The target is a lysozyme inhibitor LprI N-terminal domain-containing protein from Pseudomonadota.

Target sequence: MRVGYASAVLAAVVLRSSLAQAHAYAPIDCNKASSPSERTICRNYDLGPQEARLATLFGVATSLVAMGQRGDIQDAQRAWLKTRESCGNDVACLTKAYDARVRNLSGVIESIAARGPF

Starting nanobody, numbered sequentially along the chain: QVQLQESGGGLVQPGGSLRLSCAASGFFSDYLAMYWVRQAPEKGLEWVSTIGWSNGTKYYKDSVKGRFTVSRDNAKNTLYLQMNSLKPEDAAQYYCAKLELNLGGRRPLTWSRGQGTQVTVSS

Structure prediction before any mutation:
């Protein structure tokens, strides 16, 4: 059963990409929050919904687009995460960072669905 | 949860104007986009206009561009469609629709529409 672990290597590639930067973003697990910004997000009630919104939008956007565009979205996410981490525990900074990224990702989906299912 | 209620339809002459409203109700909204679509007798739904929720980008079907204007009033939770220079081919049941982010459901995107409002264009 063990789908290999080298498993770790192959299984991780299949199930969860290792941190070889193949995976641009994972939603924050507040049981394991480690950076000042992550801890701040986890204890600030207003930031939690924005994290959930961003995670959902990222998943949808990356599932709807072609491989090249997906890579661009993933690269932008990695850059954005550096911006988020530079905020430290500054709630206003974090709020602006989330607002901007949510708006950006929402725009990607809006352009794909501009005419909806019609 | 959120209900859409269209209003403002009616009878107008060719060349006339009409303003449709779509009131959205509810406390929590994760709209990604809102739409105007229309359906003439014995035809399928036809897309008319879209406004993006986050950036306000407006999209129009070519045949209405320059004549129709979509807008929103966030304080009133209302979407509008200003229709100018109306033509007989614009006569239809008009619906507003929304694309919504579903944070916690299995389907991350859902869409829905209201019951519609009738626009009739005749001399």
């Amino acid at each position: 059963m063990r789908v290999g672990y080298a498993s770790a290597v192959l299984a991780a590639v299949v199930l969860r990409s290792s941190l070889a930067q193949a995976h641009a973003y994972a939603p924050i697990d507040c049981n394991k929050a480690s950076s000042p910004s992550e801890r701040t997000i986890c204890r600030n009630y207003d930031l939690g919904p924005q994290e959930a919104r961003l995670a959902t939008l990222f998943g949808v956007a990356t599932s709807l687009v072609a491989m090249g565009q997906r890579g661009d979205i993933q690269d932008a996410q990695r850059a954005w995460l550096k911006t988020r981490e530079s905020c430290g525990n500054d709630v206003a900074c974090l709020t602006k960072a989330y607002d901007a990224r949510v708006r950006n990702l929402s725009g990607v989906i809006e352009s794909i669905a501009a005419r909806g299912p019609f | 949860q959120v209900q859409l209620q269209e209003s403002g339809g009616g009878l107008v002459q060719p060349g006339g104007s009409l303003r449709l409203s779509c009131a959205a109700s509810g406390f929590f909204s994760d709209y990604l986009a809102m739409y105007w679509v229309r359906q003439a007798p014995e035809k399928g739904l036809e897309w008319v206009s879209t406004i993006g929720w986050s950036n306000g980008t407006k999209y129009y079907k070519d045949s209405v561009k320059g004549r129709f204007t979509v807008s929103r009033d966030n304080a009133k939770n209302t979407l509008y469609l200003q229709m100018n220079s109306l033509k007989p081919e614009d006569a239809a049941q008009y619906y507003c629709a929304k694309l919504e982010l579903n944070l916690g459901g299995r389907r991350p995107l859902t869409w829905s529409r209201g019951q519609g409002t009738q626009v009739t264009v005749s001399s």

All structures and binding outcomes here are model predictions, not measurements.

## Trial 1: L32H

What does L32H, in the binder's CDR1, do to the starting design?

Predicted binding is far weaker, so the start remains the running best. L32 rests against S106 on a target helix, and a polar ring may fit there less well than leucine. The model cannot place the variant reliably, so this is an inference.

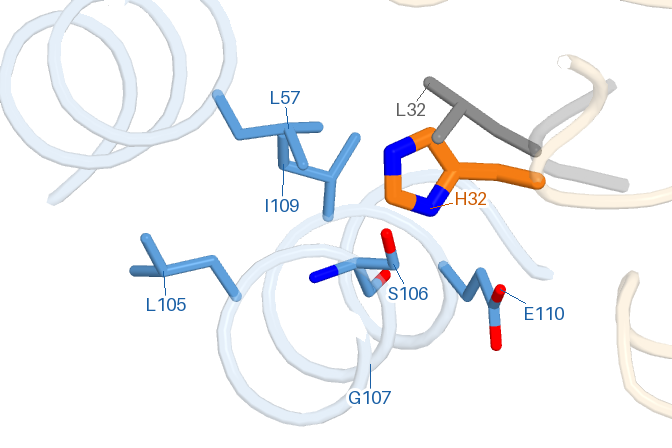
L32H overlaid on the earlier pose near target S106 and I109, with the old side chain gray, the new one orange and target residues blue. Throughout, dashed lines are the polar contacts of just the one model drawn; the text follows the consensus of the predictions, so the two can differ.

## Trial 2: D30P

How does the CDR1 substitution D30P fare?

It is predicted to be neutral and is not kept. D30 forms a salt bridge with target R53, which proline only grazes. New contacts may compensate: binder L32 reaches target I109, and binder W53 meets target V102 and R103.

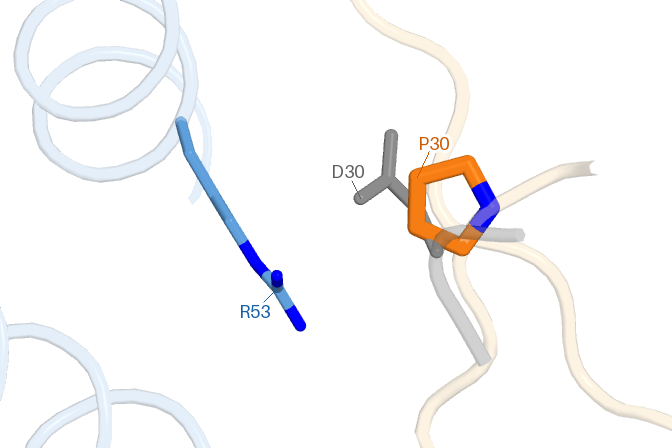
D30P beside target R53.

## Trial 3: E100V

What follows from E100V in CDR3?

The substitution is predicted to be beneficial and gives a new running best. Neither side chain steadily touches the target, and binder W53 loses a backbone hydrogen bond to target E110, so the contacts do not explain the gain. Valine might favor a suitable loop shape.

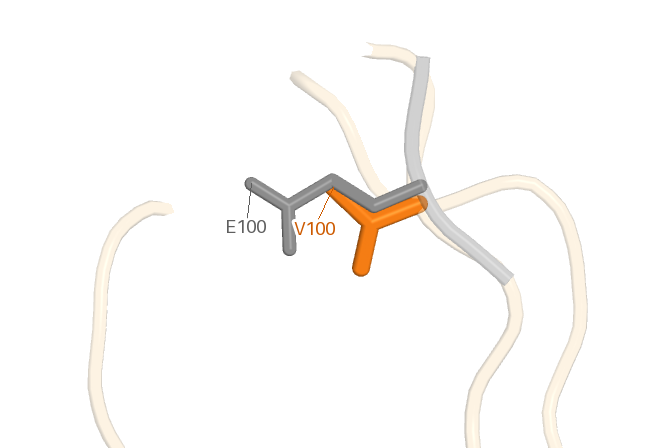
E100V, with no target residue near enough to draw.

## Trial 4: S29T, D30G and Y35D

What happens when CDR1 takes S29T, D30G and Y35D together?

By the model, the variant is far less likely to bind, and it is dropped. In the running best, S29 brushes target R53 and D30 pairs with its charge. Y35 hydrogen-bonds to the backbone of target A113 and lies against R115, G116 and F118. Losing that ring is a plausible cause, though Y35D is not tested alone.

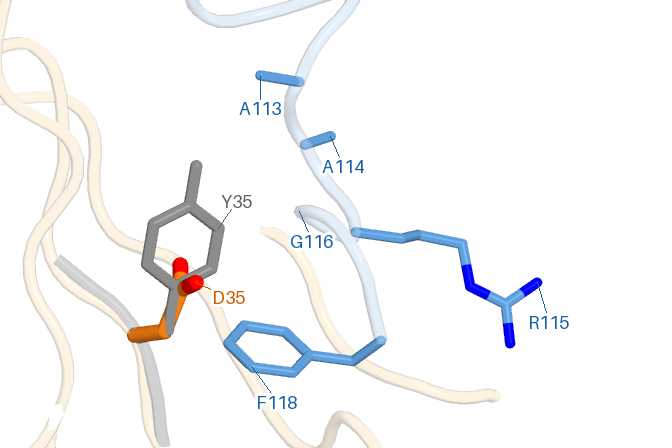
Y35D overlaid on the earlier pose near target A113, R115, G116 and F118.

## Trial 5: L99Y

How does the complex respond to L99Y in CDR3?

Tyrosine is predicted to destabilize it severely, so leucine stays. L99 makes only glancing contact with target A113, too little to explain the result. The larger ring may disturb the binder's own loop packing.

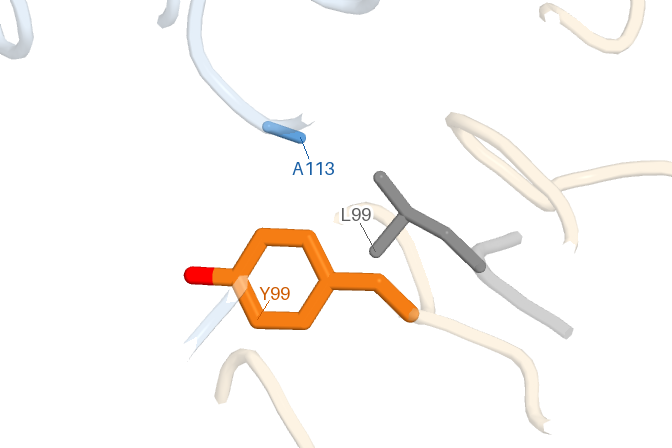
L99Y beside target A113.

## Trial 6: D30S

What is the effect of D30S in CDR1?

Predicted binding is about the same, and D30 is retained. Serine gives up the salt bridge to target R53 and makes no lasting contact in its place. Together with D30P, this suggests that the bridge contributes little, as is common when water competes for charged groups.

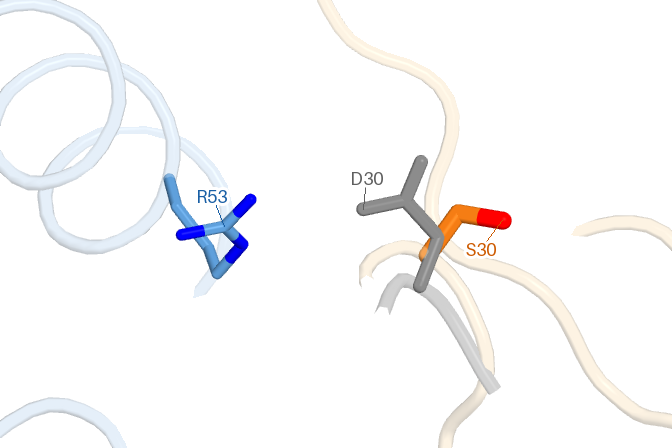
D30S beside target R53.

## Trial 7: W111Y

Where does W111Y, in CDR3, leave the design?

Predicted binding is stronger, and Y111 joins V100 in the running best. Tryptophan touches A113, G116, P117 and F118 in the target's terminal loop, whereas tyrosine touches just G116 and P117. The smaller ring may sit more comfortably, although the contacts alone do not show why.

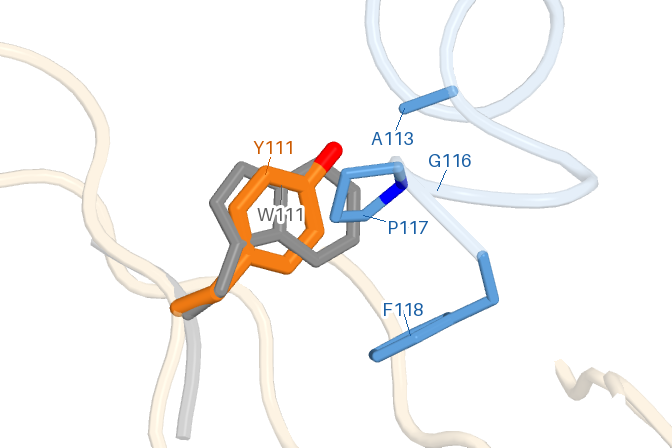
W111Y with target A113, G116, P117 and F118.

## Trial 8: T50K

What does T50K do in CDR2?

It is predicted to be strongly deleterious and is discarded. Binder T50 sits against target A114 and hydrogen-bonds to its backbone. Lysine is probably too long to reproduce that bond, and may bring positive charge close to target R115.

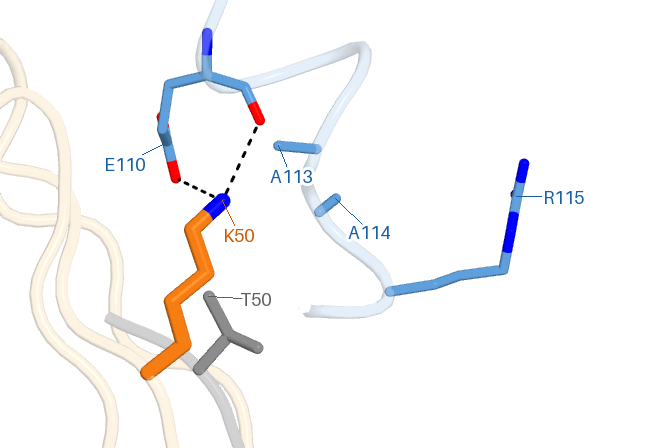
T50K near target E110, A114 and R115.

## Trial 9: Y31R, G52R and P108H

How do Y31R, G52R and P108H, one in each CDR, fare together?

They are predicted to stabilize the complex, and all enter the running best. Y31 has no steady target contact, whereas R31 lies against target R53 and V102 and makes a backbone hydrogen bond to S106, despite the nearby like charge of R53. G52 only skims target E110, but R52 rests against it, forms a salt bridge with it and hydrogen-bonds to the backbone of target G107. Binder position 108 trades target V60 for T56.

Elsewhere, binder L32 gains contact with target I109, and binder A33 gains packing and a backbone hydrogen bond with E110. The binder loses the D30 salt bridge, T50's packing against A114 and N55's hydrogen bond to E110. Pairing arginine with the acidic E110 is an attractive explanation, but no substitution is isolated.

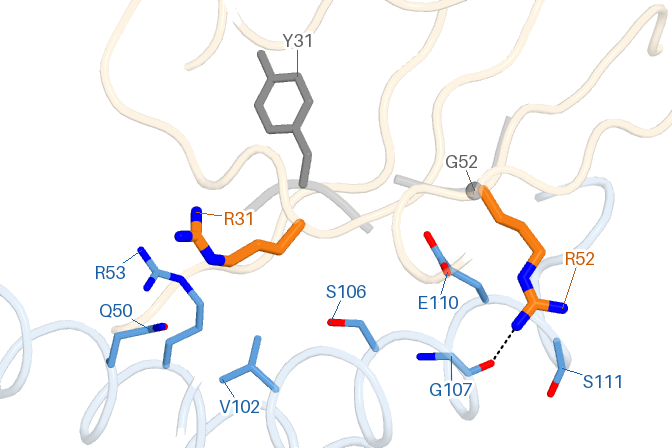
Y31R and G52R near target R53, V102, G107 and E110, with the old binder overlaid on the new pose.

## Trial 10: S54A

What comes of S54A in CDR2?

Predicted binding is weaker, so serine stays. Alanine keeps the backbone hydrogen bonds to target R103 and E110 and shifts its packing from R103 to S106, but lacks the hydroxyl that bonds to E110. Binder R52 also loses its salt bridge and its bond to G107, and binder L101 loses contact with target R53. The hydroxyl may help organize this polar network.

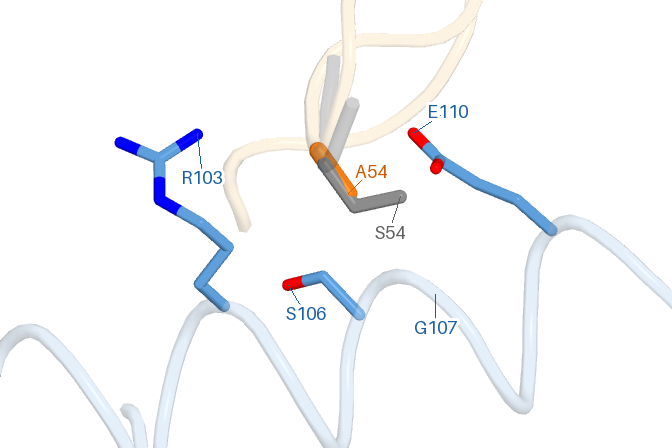
S54A with target R103, S106, G107 and E110.

## Trial 11: W53F

How does W53F, in CDR2, compare with the running best?

The model makes it far less likely to bind, and it is set aside. In the running best, W53 lies against target R103 and S106 and again has its backbone hydrogen bond to E110. Phenylalanine could make the same backbone bond, so tryptophan's broader ring is probably what matters.

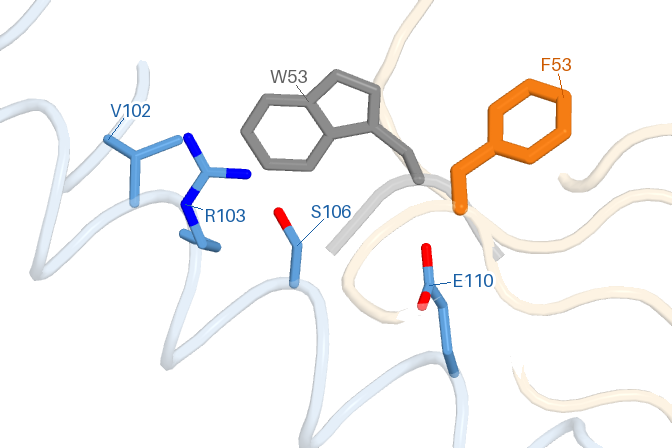
W53F near target R103, S106 and E110.

## Trial 12: R31T, L32I and S54G

What results from combining R31T and L32I in CDR1 with S54G in CDR2?

The set is predicted to be highly deleterious, and none is kept. Threonine lacks arginine's reach toward target R53 and V102, isoleucine branches differently against target S106 and I109, and glycine removes the hydroxyl that bonds to E110. Any of these could contribute.

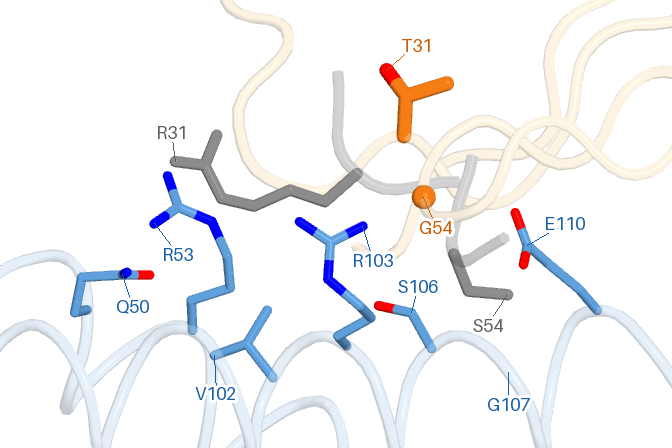
R31T and S54G overlaid on the earlier pose near target R53, V102, R103 and E110.

## Trial 13: L103I

What does the model make of L103I in CDR3?

Predicted binding is much weaker, and the running best stands. Binder L103 nestles against A52 and T56 on a target helix. Isoleucine is similarly hydrophobic but branches closer to the backbone, which suggests that side-chain shape or loop conformation matters here.

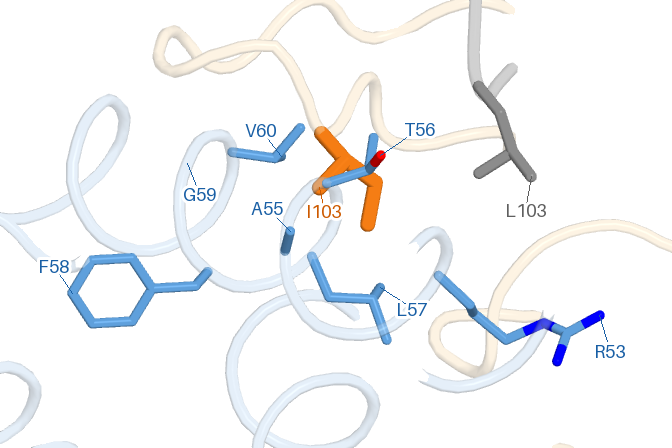
L103I overlaid on the earlier pose near target R53, T56 and L57.

## Trial 14: Y111F

How does Y111F in CDR3 turn out?

It is predicted to destabilize the complex greatly, so tyrosine remains. Binder Y111 leans on target G116 and P117. Tryptophan and tyrosine both carry a hydrogen-bond donor that phenylalanine lacks, hinting that polarity helps. However, Y111 shows no hydrogen bond to the target, so the contacts leave the cause open.

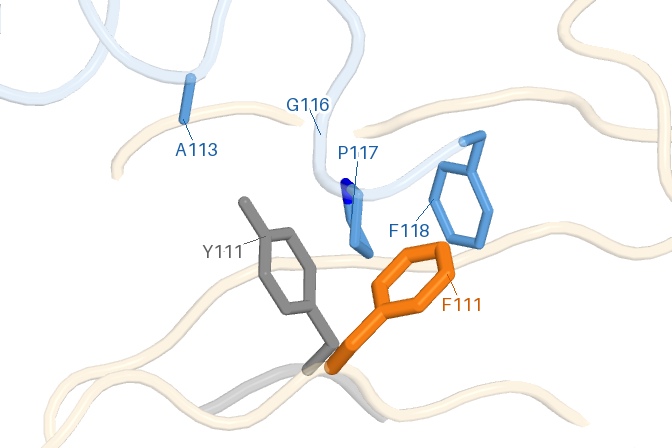
Y111F overlaid on the earlier pose near target G116 and P117.

## Trial 15: L32Y

What happens with L32Y in CDR1?

Binding becomes far less likely, by the model, and leucine is retained. L32 now fits against target S106 and I109. With histidine also faring badly, this site appears to suit an aliphatic side chain better than a flat, polar ring.

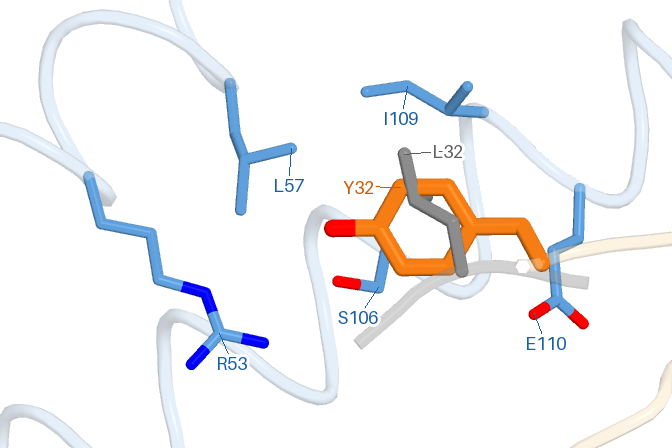
L32Y near target S106, I109 and E110.

## Trial 16: L101Q

What is the outcome of L101Q in CDR3?

This substitution is predicted to be severely deleterious and is not carried forward. Binder L101 covers target R53, T56 and L57. Glutamine would probably put a polar amide against a largely nonpolar surface, without good hydrogen-bond partners.

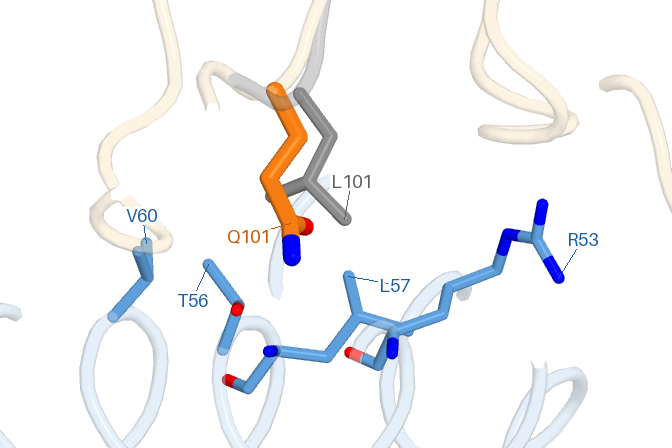
L101Q overlaid on the earlier pose near target R53, T56 and L57.

## Trial 17: T50F, S54I and Y111F

How do T50F and S54I in CDR2 fare alongside Y111F in CDR3?

Predicted binding is far weaker, leaving the running best unchanged. Each substitution removes a hydroxyl, including those through which binder T50 and S54 bond to target A114 and E110. Y111F is already very costly alone, so the effects of the other two cannot be separated.

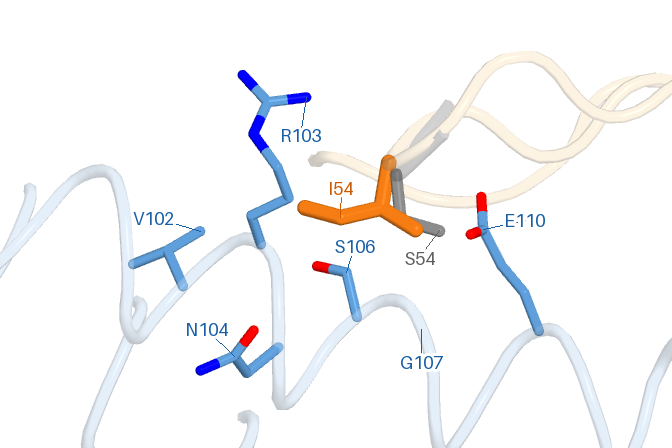
S54I overlaid on the earlier pose near target R103, S106 and E110.

## What the target favors

The overall best is the design from trial 9, carrying Y31R, G52R, E100V, P108H and W111Y. Its predicted binding is far stronger than that of the start, and its interface is modelled with confidence.

Final sequence: QVQLQESGGGLVQPGGSLRLSCAASGFFSDRLAMYWVRQAPEKGLEWVSTIRWSNGTKYYKDSVKGRFTVSRDNAKNTLYLQMNSLKPEDAAQYYCAKLVLNLGGRRHLTYSRGQGTQVTVSS

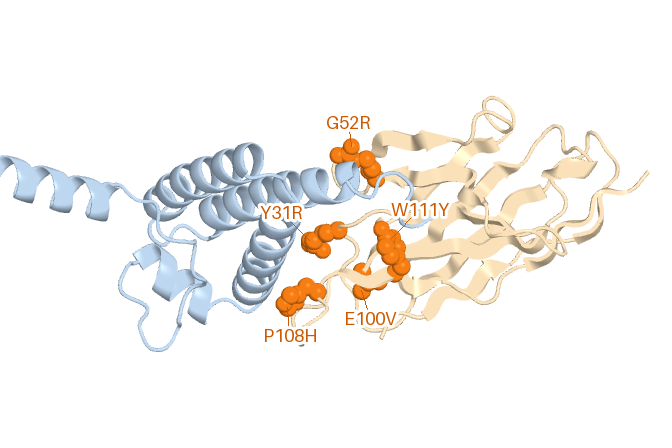
The final complex, with the target pale blue, the binder pale orange and side chains that differ from the start as orange spheres.

Around target E110, the predictions favor a polar network with serine at binder position 54, next to a broad tryptophan at 53. Binder R52 joins this network, though it is supported only in combination with R31 and H108. Along the target's helices, they favor leucines at binder positions 32, 101 and 103.

At the target's terminal loop, they favor a small hydrogen-bonding threonine at binder position 50, tyrosine at 111 and probably tyrosine at 35, while binder V37, W47 and A97 surround target F118.

Binder position 30 tolerates losing its charge. Elsewhere in the binder, the predictions argue against polar rings at 32, tyrosine at 99, lysine at 50, alanine at 54 and glutamine at 101. They also strongly disfavor the seemingly conservative W53F, L103I and Y111F.